# An antibody Fv against yeast Aim41

The starting design is an antibody Fv that sits against a largely helical, lysine-rich surface of Altered inheritance of mitochondria protein 41 (Aim41) from Saccharomyces cerevisiae.

Target sequence: MLSAIKNKEIALKGKSADEYSLYDMYSKLISQRKDSINEFLANKRDDLVAKEQGEMDIIKKYMDQLPVSSELDIDQNVKKLLDALKTKAGEKKVQIKEIMGEIDWKSLPTEWKTSPTAIKNSIVKQFKEIFK

Starting design: VH: QVQLVQSGAEVKKPGASVKVSCKASGYTFTDHYMHWVRQAPGQGLEWMGYINTDSGDTKYHQNFKDRVTMTRDTSISTAYMELSRLRSDDTAVYYCARGLVPFVPGSFFDYWGQGTTVTVSS VL: DIVMSQSPSSLSASVGDRVTITCKSSQSIYDYLSKSNLLAWYQQKPGKSPKLLIYWADYLDSGVPDRFSGSGSGTDFTLTISSLQPEDFATYYCQQTYNGTTFGQGTKLEIK

Predicted structure:
């Protein structure tokens, strides 16, 4: 388990690592540990459950250090952005491509400590309700 | 203004290859996937595949997987589609089309090139 | 591939008529993220590139006259032209992008 973390970090060494990619990797490792715990509980192996729980706690510690915004924070930022754009548009019908064109994709993800995909997903999720 | 300008018409013999270019302007080229769609005379639209213009990663429809290559040159905001081992039933108009939503491989196509007629005849 | 079946293959109508074109997908194309069906309608006039009319099944693109409307959900979708105009003579295609990309076979609309 710890070697899997090291191998991923080595594979990302010397490249622009995406903290979002690391977050996804840690989430997968936690999911694998939960599956093992369920199996060990079914076989009454409390010793192996405790070991897997300890490894999950280490993984969670690495995840908490990642400097990424939560989905809730991104959704709140996007809602503010969309509400402002709606006010600016007045009664004009707004197209999703116009919203996407208003965003500085080179700078905003860094400013909001997130990925372009997370911003895009949040816009797509909220667009129809805000601009209906 | 978003614009996709394709290379001119081509006449090819069976067995040859054709490479169609699509020059984009009016938007950040690497933010949107580029798709290729063809239309044989009197027929409907057939999706061929896409390229992630930023990474260069591609996905091809199974019918073209062995014969199509999609590339791009980000320095001149241009996408390319090359179809090899041409047959007479490859005679069609070939379109590039921009994915509407940035960074998403599956999308609707809000801007299309003018089309490039490729005629394959002996 | 998700198969998109359009009906009819062709039709003739007069200026002022209400026209409906249907499109059926071989499986649901509803997307919970966008809360929309991942379906578009395109218009193509002879010798021209396709033009996006409607995306998300019912959302009109900019510059599209409001006599065009889209409806439906899941697998059954309809494009409606409420009062046909001479410039609406064209072939219409539906398109899904839920899994891969596929087009319907097209519906040719001719004016009587």
């Amino acid at each position: 388990m710890l070697s899997a973390i090291k191998n991923k970090e080595i594979a990302l060494k010397g490249k622009s690592a995406d903290e979002y990619s690391l977050y996804d990797m840690y989430s997968k490792l936690i999911s694998q540990r939960k599956d093992s715990i369920n199996e060990f509980l079914a076989n009454k192996r409390d010793d192996l459950v405790a070991k897997e729980q300890g490894e999950m706690d280490i993984i969670k510690k690495y995840m908490d250090q990642l400097p990424v915004s939560s989905e809730l924070d991104i959704d709140q930022n996007v809602k503010k952005l969309l509400d402002a754009l709606k006010t600016k548009a007045g009664e004009k019908k707004v197209q999703i491509k116009e919203i996407m064109g208003e965003i500085d994709w080179k700078s905003l993800p860094t400013e909001w400590k997130t990925s372009p995909t997370a911003i895009k997903n949040s816009i797509v999720k909220q667009f129809k309700e805000i601009f209906k | 203004q978003v614009q996709l300008v394709q290379s001119g018409a081509e006449v090819k013999k069976p067995g040859a290859s054709v490479k169609v270019s699509c020059k984009a302007s009016g938007y950040t080229f690497t933010d949107h996937y580029m798709h290729w769609v063809r239309q044989a005379p009197g027929q409907g639209l057939e999706w061929m595949g896409y390229i992630n213009t930023d990474s260069g990663d591609t996905k091809y429809h199974q019918n073209f997987k062995d014969r199509v290559t999609m590339t791009r040159d980000t320095s001149i905001s241009t996408a390319y589609m090359e179809l090899s081992r041409l047959r007479s039933d490859d005679t069609a108009v070939y379109y590039c089309a921009r994915g509407l939503v940035p960074f998403v491989p599956g999308s609707f196509f809000d801007y299309w090139g003018q089309g490039t007629t490729v005629t394959v005849s002996s | 591939d998700i198969v998109m079946s359009q009906s009819p293959s062709s039709l003739s109508a007069s200026v002022g008529d209400r026209v409906t074109i249907t499109c059926k997908s071989s499986q649901s194309i509803y997307d919970y993220l966008s809360k929309s069906n991942l379906l578009a309608w395109y218009q193509q006039k002879p010798g021209k590139s396709p033009k996006l009319l409607i995306y998300w099944a019912d959302y009109l693109d900019s510059g599209v006259p409001d006599r065009f409307s889209g409806s439906g959900s899941g697998t059954d979708f309809t494009l409606t032209i409420s009062s046909l105009q001479p410039e609406d003579f064209a072939t219409y295609y539906c398109q899904q992008t839920y899994n891969g990309t596929t087009f319907g076979q097209g519906t040719k609309l001719e004016i009587k």

All structures and binding outcomes here are predictions, with no measurements behind them. Residues are numbered sequentially along each chain, not by an antibody scheme.

In CDR-H3, heavy-chain Pro102, Phe103 and Val104 rest on target Met100, Trp105 and Lys120, respectively. Light-chain Tyr55, Trp56 and Tyr59 gather around target Ile96 and Phe127, while light-chain Asp58 and Asp61 form salt bridges with target Lys128 and Lys97. Each variant is made from and compared with the baseline, the best design up to that point.

## The light-chain loops and the tip of CDR-H3

The first variant combines light-chain Lys35Glu and Tyr59Phe. Lys35 grazes target Lys125 and Lys128, while Tyr59 lies against target Lys93 and Phe127 and hydrogen-bonds to the backbone of Val94. Introduced together, the substitutions are predicted to impair binding. No reliable pose emerges, so contacts cannot explain the loss.

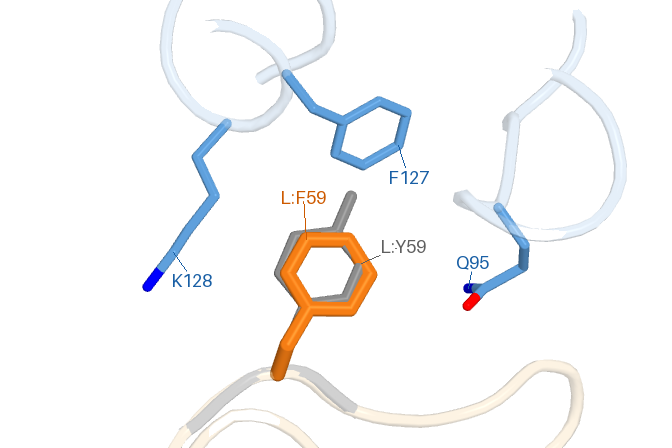
Light-chain Tyr59Phe near target Gln95, Phe127 and Lys128, with the old binder overlaid on the new pose, the old side chain gray, the new one orange and target residues blue. Dashes in these pictures mark polar contacts in a single prediction; only those that persist from model to model count as bonds in the text.

The next variant joins light-chain Lys35Glu and Tyr59Phe with light-chain Asn37Asp, at a position without steady target contact. Predicted engagement stays about level with the starting design, which remains the baseline. Glu35 meets target Lys125, Phe59 lies against target Phe127 and Phe131, and Asp37 stays clear. New CDR-L1 contacts with target Lys34, Asn38 and Ala42 may offset those lost at target Trp105 and Ile96.

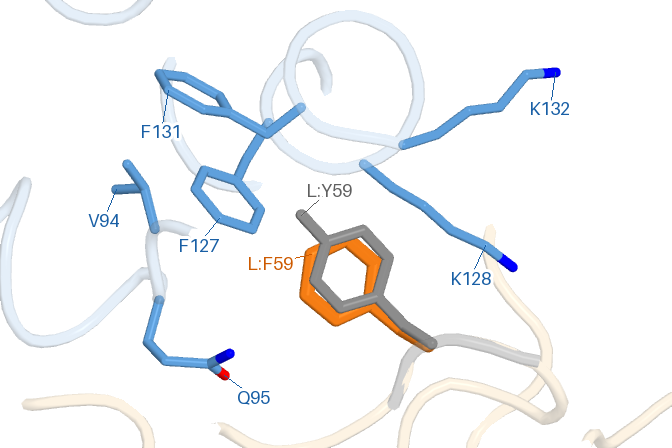
Light-chain Tyr59Phe near target Val94, Phe127 and Phe131, with the old binder overlaid on the new pose.

Heavy-chain Val104Thr comes with light-chain Leu33Asn and Asn99Asp. Val104 rests on target Lys120, Leu33 lies against target Asn121 and Lys125, and Asn99 has no lasting contact. If these substitutions are made, binding is expected to be far better, and all three enter the baseline. Thr104 hydrogen-bonds to target Lys120, Asn33 brushes target Asn121, Val124 and Lys125, and Asp99 remains out of contact. Polar groups and added negative charge plausibly suit this basic surface, but no single substitution can be credited.

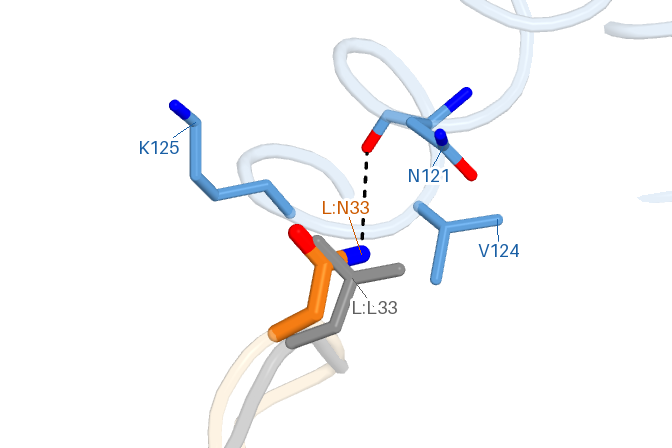
Light-chain Leu33Asn beside target Asn121, Val124 and Lys125.

Heavy-chain Phe103Gly removes a ring that lies against target Trp105, Pro116 and Lys120. The computed verdict is greatly reduced binding. Glycine only grazes target Lys120, and heavy-chain Val101 and Thr104 lose their hold on that lysine. The ring probably both buries nonpolar surface and positions its neighbours, whereas glycine leaves the loop more flexible.

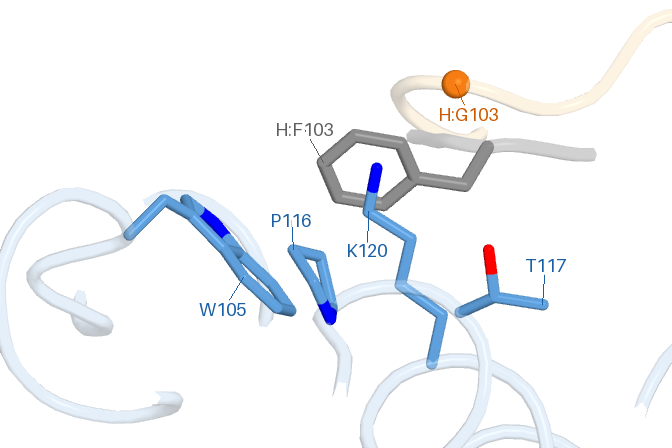
Heavy-chain Phe103Gly beside target Trp105, Pro116, Thr117 and Lys120.

Light-chain Trp56Gln and Asp58His replace an indole that touches target Ile96, Phe127 and Lys128 and a carboxylate paired with that same lysine. This binder is predicted to engage far less tightly than the baseline. Its placement is too uncertain to assign contacts, though giving up nonpolar bulk and a charge pair together is a plausible cause.

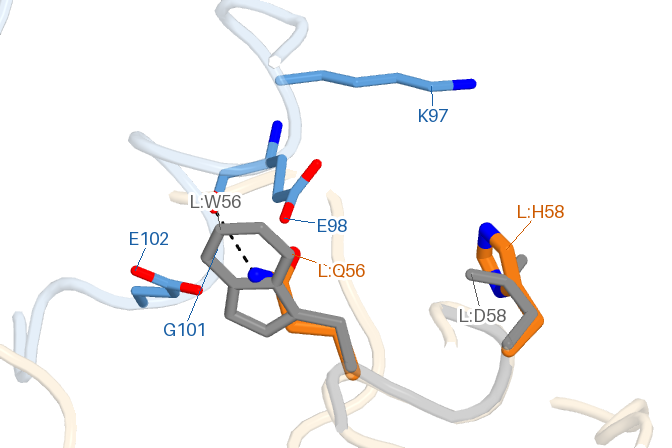
Light-chain Trp56Gln and Asp58His near target Lys97, Glu98, Gly101 and Glu102, with the old binder overlaid on the new pose.

## The rim of the interface and the base of CDR-H3

Heavy-chain Asp31Tyr and light-chain Asn33Gln alter glancing contacts, the former with target Trp105 and the latter with target Asn121, Val124 and Lys125. On this prediction, the pair makes binding little different, and neither is kept. Tyr31 settles on target Trp105 and Gln33 on target Lys34. Closer contact at the rim does not by itself bring a gain.

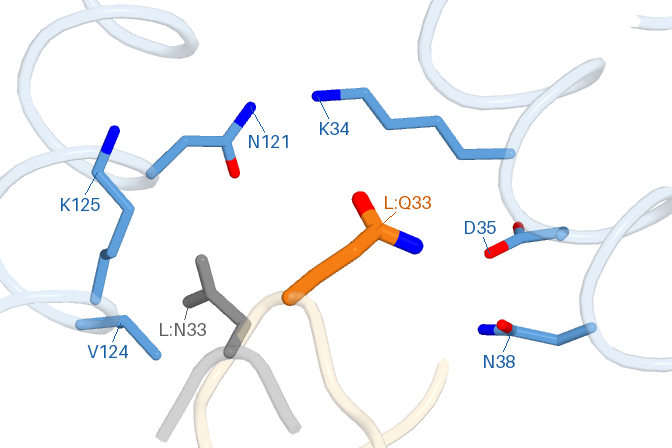
Light-chain Asn33Gln with target Lys34, Asn38, Asn121 and Lys125.

Heavy-chain Arg98Glu reverses a charge at the base of CDR-H3, where the arginine has no steady target contact. Introduced into this binder, it slightly improves predicted binding and joins the baseline. Glu98 is also out of contact, although light-chain Tyr32 now leans on target Asn38. Direct contacts do not explain the gain, which may reflect longer-range attraction to the target's lysines.

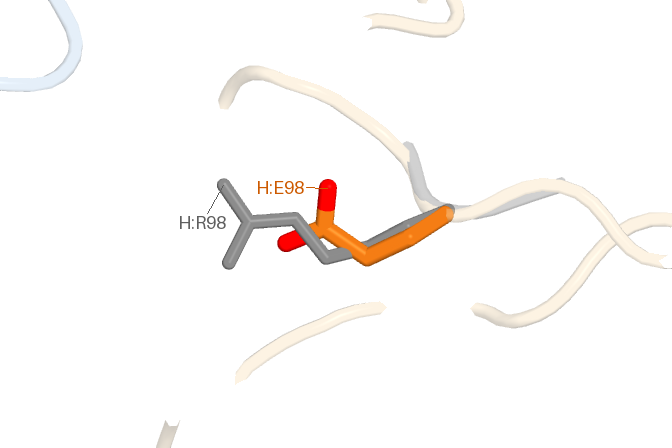
Heavy-chain Arg98Glu, with the old binder overlaid on the new pose and no target residue near enough to draw.

Light-chain Tyr98His changes a CDR-L3 residue that just reaches target Asp35. Modelled engagement wanes sharply. The Fv adopts a different pose, with the backbone of His98 hydrogen-bonded to target Lys106. The faint original contact does not account for so large a loss; the tyrosine may help shape the neighbouring loops.

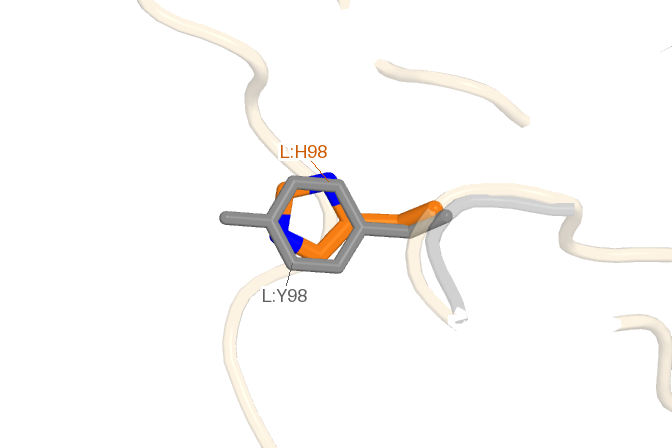
Light-chain Tyr98His, with the old binder overlaid on the new pose and no target residue in drawing range.

## The aromatic contacts and the surroundings of target Lys97

Heavy-chain Asp110Glu is combined with light-chain Tyr55Phe and Asp61Tyr. Both aspartates pair with target Lys97, while Tyr55 rests on target Ile96 and hydrogen-bonds to its backbone and to Gln95. With these substitutions, binding is expected to be far poorer. In a different pose, Glu110 pairs with target Lys92, Tyr61 grazes it, and Phe55 skims target Glu98 and Glu102. Disturbing the whole polar network around target Lys97 is a likely cause, though the blame cannot be divided.

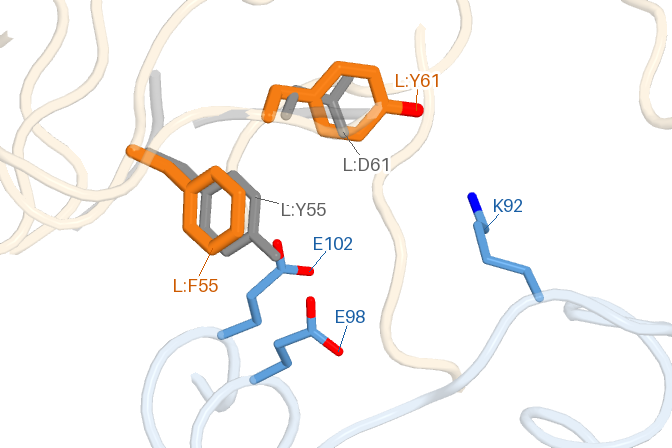
Light-chain Tyr55Phe and Asp61Tyr near target Lys92, Glu98 and Glu102, with the old binder overlaid on the new pose.

Heavy-chain Phe103Gly next accompanies light-chain Lys35Glu and Ser36Ala. Phe103 covers target Trp105, Pro116 and Lys120, Lys35 brushes target Lys125 and Lys128, and Ser36 hydrogen-bonds to target Lys128. The predicted verdict is much reduced binding. The pose changes, leaving Gly103 faintly touching target Leu108 and Glu111, and Glu35 and Ala36 without steady partners. Judging by Phe103Gly alone, the missing ring could be explanation enough.

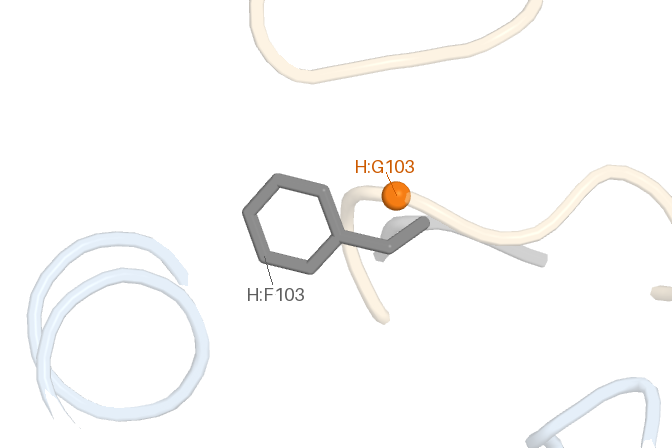
Heavy-chain Phe103Gly, with the old binder overlaid on the new pose and no target residue near enough to draw.

Light-chain Trp56Leu puts a smaller nonpolar side chain where the indole meets target Ile96, Phe127 and Lys128. This binder is modelled to engage about as tightly as the baseline, which stays in place. The pose differs, however, with Leu56 against target Lys97 and Gly101. Tryptophan thus seems replaceable, although leucine does not reproduce its contacts.

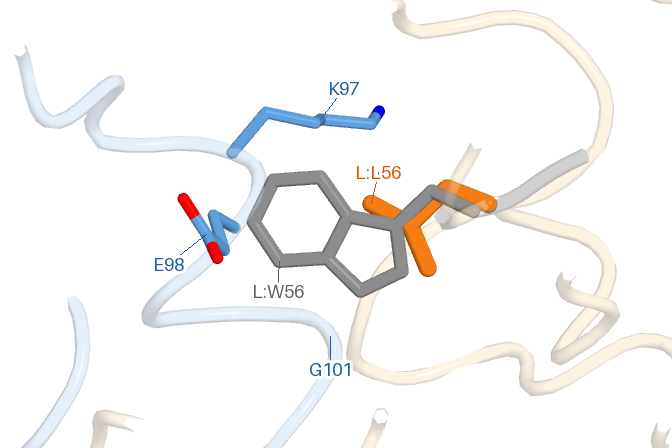
Light-chain Trp56Leu near target Lys97, Glu98 and Gly101, with the old binder overlaid on the new pose.

Heavy-chain Phe103Ile comes with light-chain Asn33Asp and Ser62Leu. In the baseline, Phe103 occupies the target Trp105 patch, Asn33 hydrogen-bonds to the backbone of target Asn121, and Ser62 touches target Gln95. On this prediction, the set makes binding much weaker. Ile103 and Leu62 keep the old partners, but Asp33 turns to target Ser31 and Lys34, and light-chain Asp61 loses its salt bridge to target Lys97. Either this rearrangement or a poorer fit of the branched isoleucine could contribute.

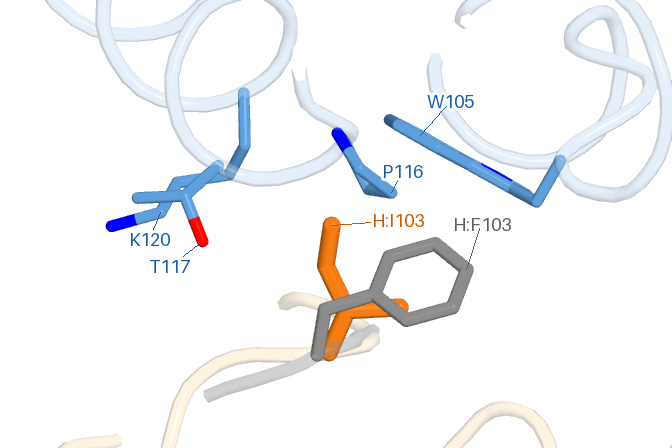
Heavy-chain Phe103Ile beside target Trp105, Pro116, Thr117 and Lys120.

Heavy-chain Phe103Pro exchanges the ring on target Trp105, Pro116 and Lys120 for a residue that constrains the backbone. Introduced alone, it severely impairs predicted binding. Pro103 finds no steady contact, and heavy-chain Val101 and Thr104 again let go of target Lys120. Since rigid proline and flexible glycine fare alike, the large side chain is probably what matters.

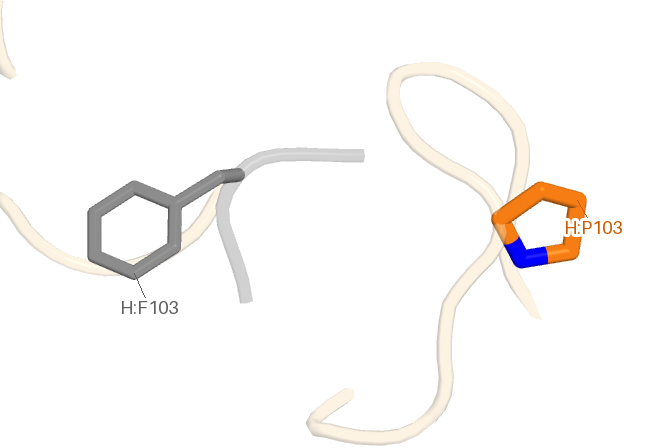
Heavy-chain Phe103Pro, with the old binder overlaid on the new pose and no target residue in drawing range.

Heavy-chain Tyr111Asp is paired with light-chain Asn33Gln. Tyr111 skims target Lys97, and Asn33 bonds to the backbone of target Asn121. Computed engagement persists essentially unchanged, so the baseline stands. Asp111 gains a salt bridge to target Lys97 as light-chain Asp61 loses its own, which suggests a simple trade of partners. Gln33 only brushes target Glu71 and Lys125.

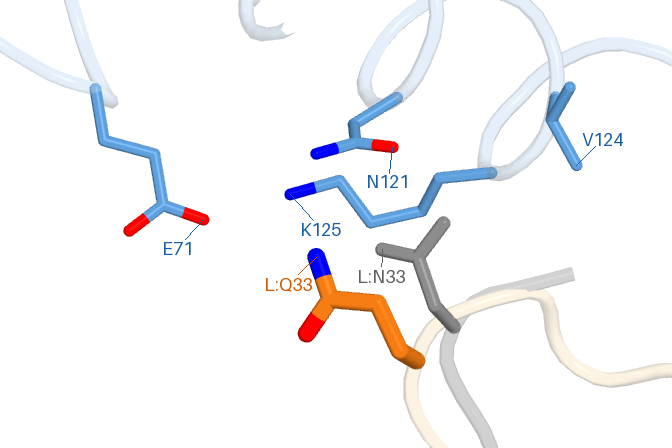
Light-chain Asn33Gln with target Glu71, Asn121, Val124 and Lys125.

## CDR-L1 and its neighbours

Light-chain Ser36Ala removes a hydroxyl bonded to target Lys128, and the accompanying light-chain Leu38Asp places a charge at a position without steady contact. If both are made, binding is predicted to be far better, and this variant becomes the baseline. The new residues make only faint contacts, Ala36 with target Val124 and Asp38 with target Lys28, but the pose shifts. Heavy-chain Val101, Phe103 and Thr104 gain packing against target Trp105, Lys106 and Pro116, respectively, while Thr104 gives up its hydrogen bond to target Lys120. The benefit probably comes from this reseating, and neither substitution is tested alone.

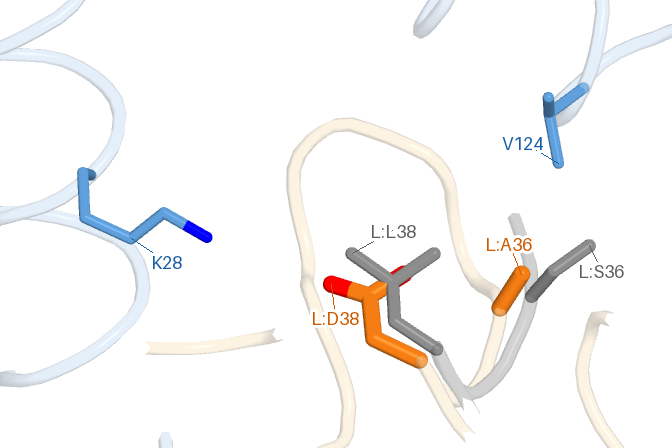
Light-chain Ser36Ala and Leu38Asp near target Lys28 and Val124, with the old binder overlaid on the new pose.

Heavy-chain Thr104Val restores the starting residue where threonine now rests on target Pro116. The modelled verdict is roughly unchanged binding, and threonine stays. Valine lies against target Pro116 and Lys120, suggesting that in this pose a small branched side chain serves with or without a hydroxyl.

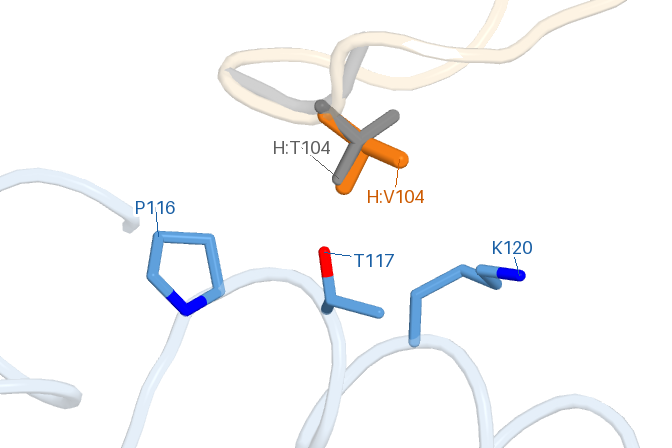
Heavy-chain Thr104Val beside target Pro116, Thr117 and Lys120.

Heavy-chain Phe103Met is combined with light-chain Asp31Gly and Ser34Leu. Phe103 lies on target Trp105, Lys106 and Pro116. Asp31 pairs with target Lys28 and hydrogen-bonds to target Ser31, while Ser34 touches target Asn121 and Val124 and shares a backbone hydrogen bond with Lys125. This binder is expected to engage far less tightly than the baseline. In a shifted pose, Met103 meets target Pro116 and Lys120, Gly31 grazes target Asp35, and Leu34 rests on target Val124 and Lys125. The retreat of CDR-H3 from target Trp105 and the lost salt bridge may both contribute.

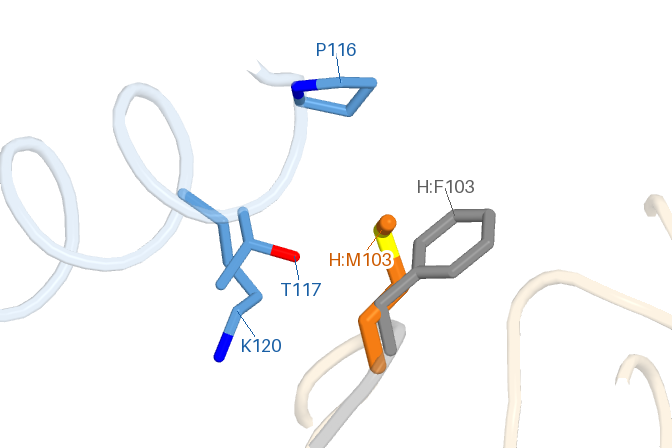
Heavy-chain Phe103Met near target Pro116, Thr117 and Lys120, with the old binder overlaid on the new pose.

Light-chain Tyr55Glu replaces a framework residue that leans on target Ile96 and hydrogen-bonds to the backbone of Lys97. On this prediction, it leaves binding about the same and is not kept. Glu55 forms a salt bridge with target Lys97, which may compensate for the lost ring packing.

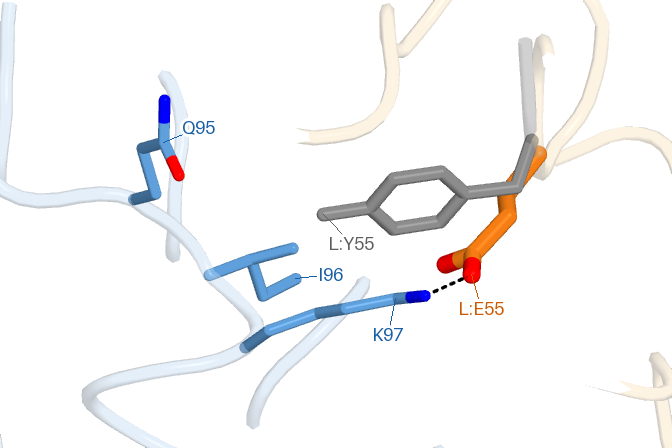
Light-chain Tyr55Glu beside target Gln95, Ile96 and Lys97.

## The interface as a whole

The best design carries heavy-chain Arg98Glu and Val104Thr with light-chain Leu33Asn, Ser36Ala, Leu38Asp and Asn99Asp. It is predicted to bind far better than the starting design, through a confidently modelled interface.

Final design: VH: QVQLVQSGAEVKKPGASVKVSCKASGYTFTDHYMHWVRQAPGQGLEWMGYINTDSGDTKYHQNFKDRVTMTRDTSISTAYMELSRLRSDDTAVYYCAEGLVPFTPGSFFDYWGQGTTVTVSS VL: DIVMSQSPSSLSASVGDRVTITCKSSQSIYDYNSKANDLAWYQQKPGKSPKLLIYWADYLDSGVPDRFSGSGSGTDFTLTISSLQPEDFATYYCQQTYDGTTFGQGTKLEIK

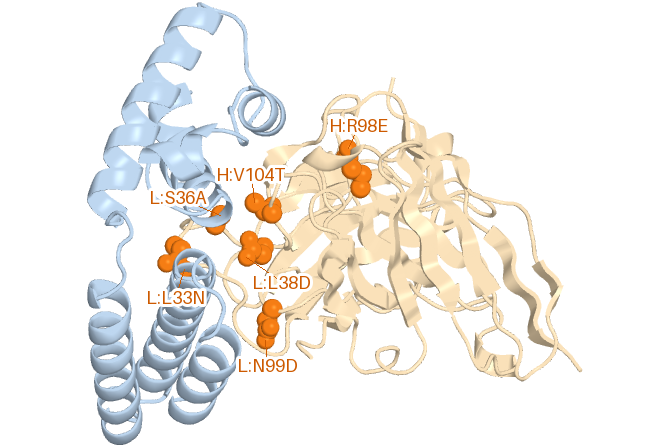
The final complex, with the target pale blue, the binder pale orange and side chains that differ from the start as orange spheres.

The predictions favor a nonpolar CDR-H3 tip, with heavy-chain Val101, Pro102 and above all Phe103 against target Trp105, followed by threonine or valine at position 104. Light-chain Tyr55, Trp56 and Tyr59 cover a second patch around target Ile96. That patch is more accommodating, tolerating glutamate at light-chain 55 or, in another pose, leucine at 56.

Around these patches, the predictions favor carboxylates facing the target's lysines: light-chain Asp31 at Lys28, light-chain Asp58 at Lys128, and light-chain Asp61 and heavy-chain Asp110 at Lys97. Polar CDR-L1 residues and light-chain Tyr98 supply hydrogen bonds to the target helix bearing Ser31 and Asp35. Every improving variant adds negative charge at a position with little or no direct contact, though extra acidic residues do not always help.

The changes to avoid are removing the ring of heavy-chain Phe103, putting histidine at light-chain 98, and stripping packing or hydrogen bonds together with salt bridges in and around CDR-L2.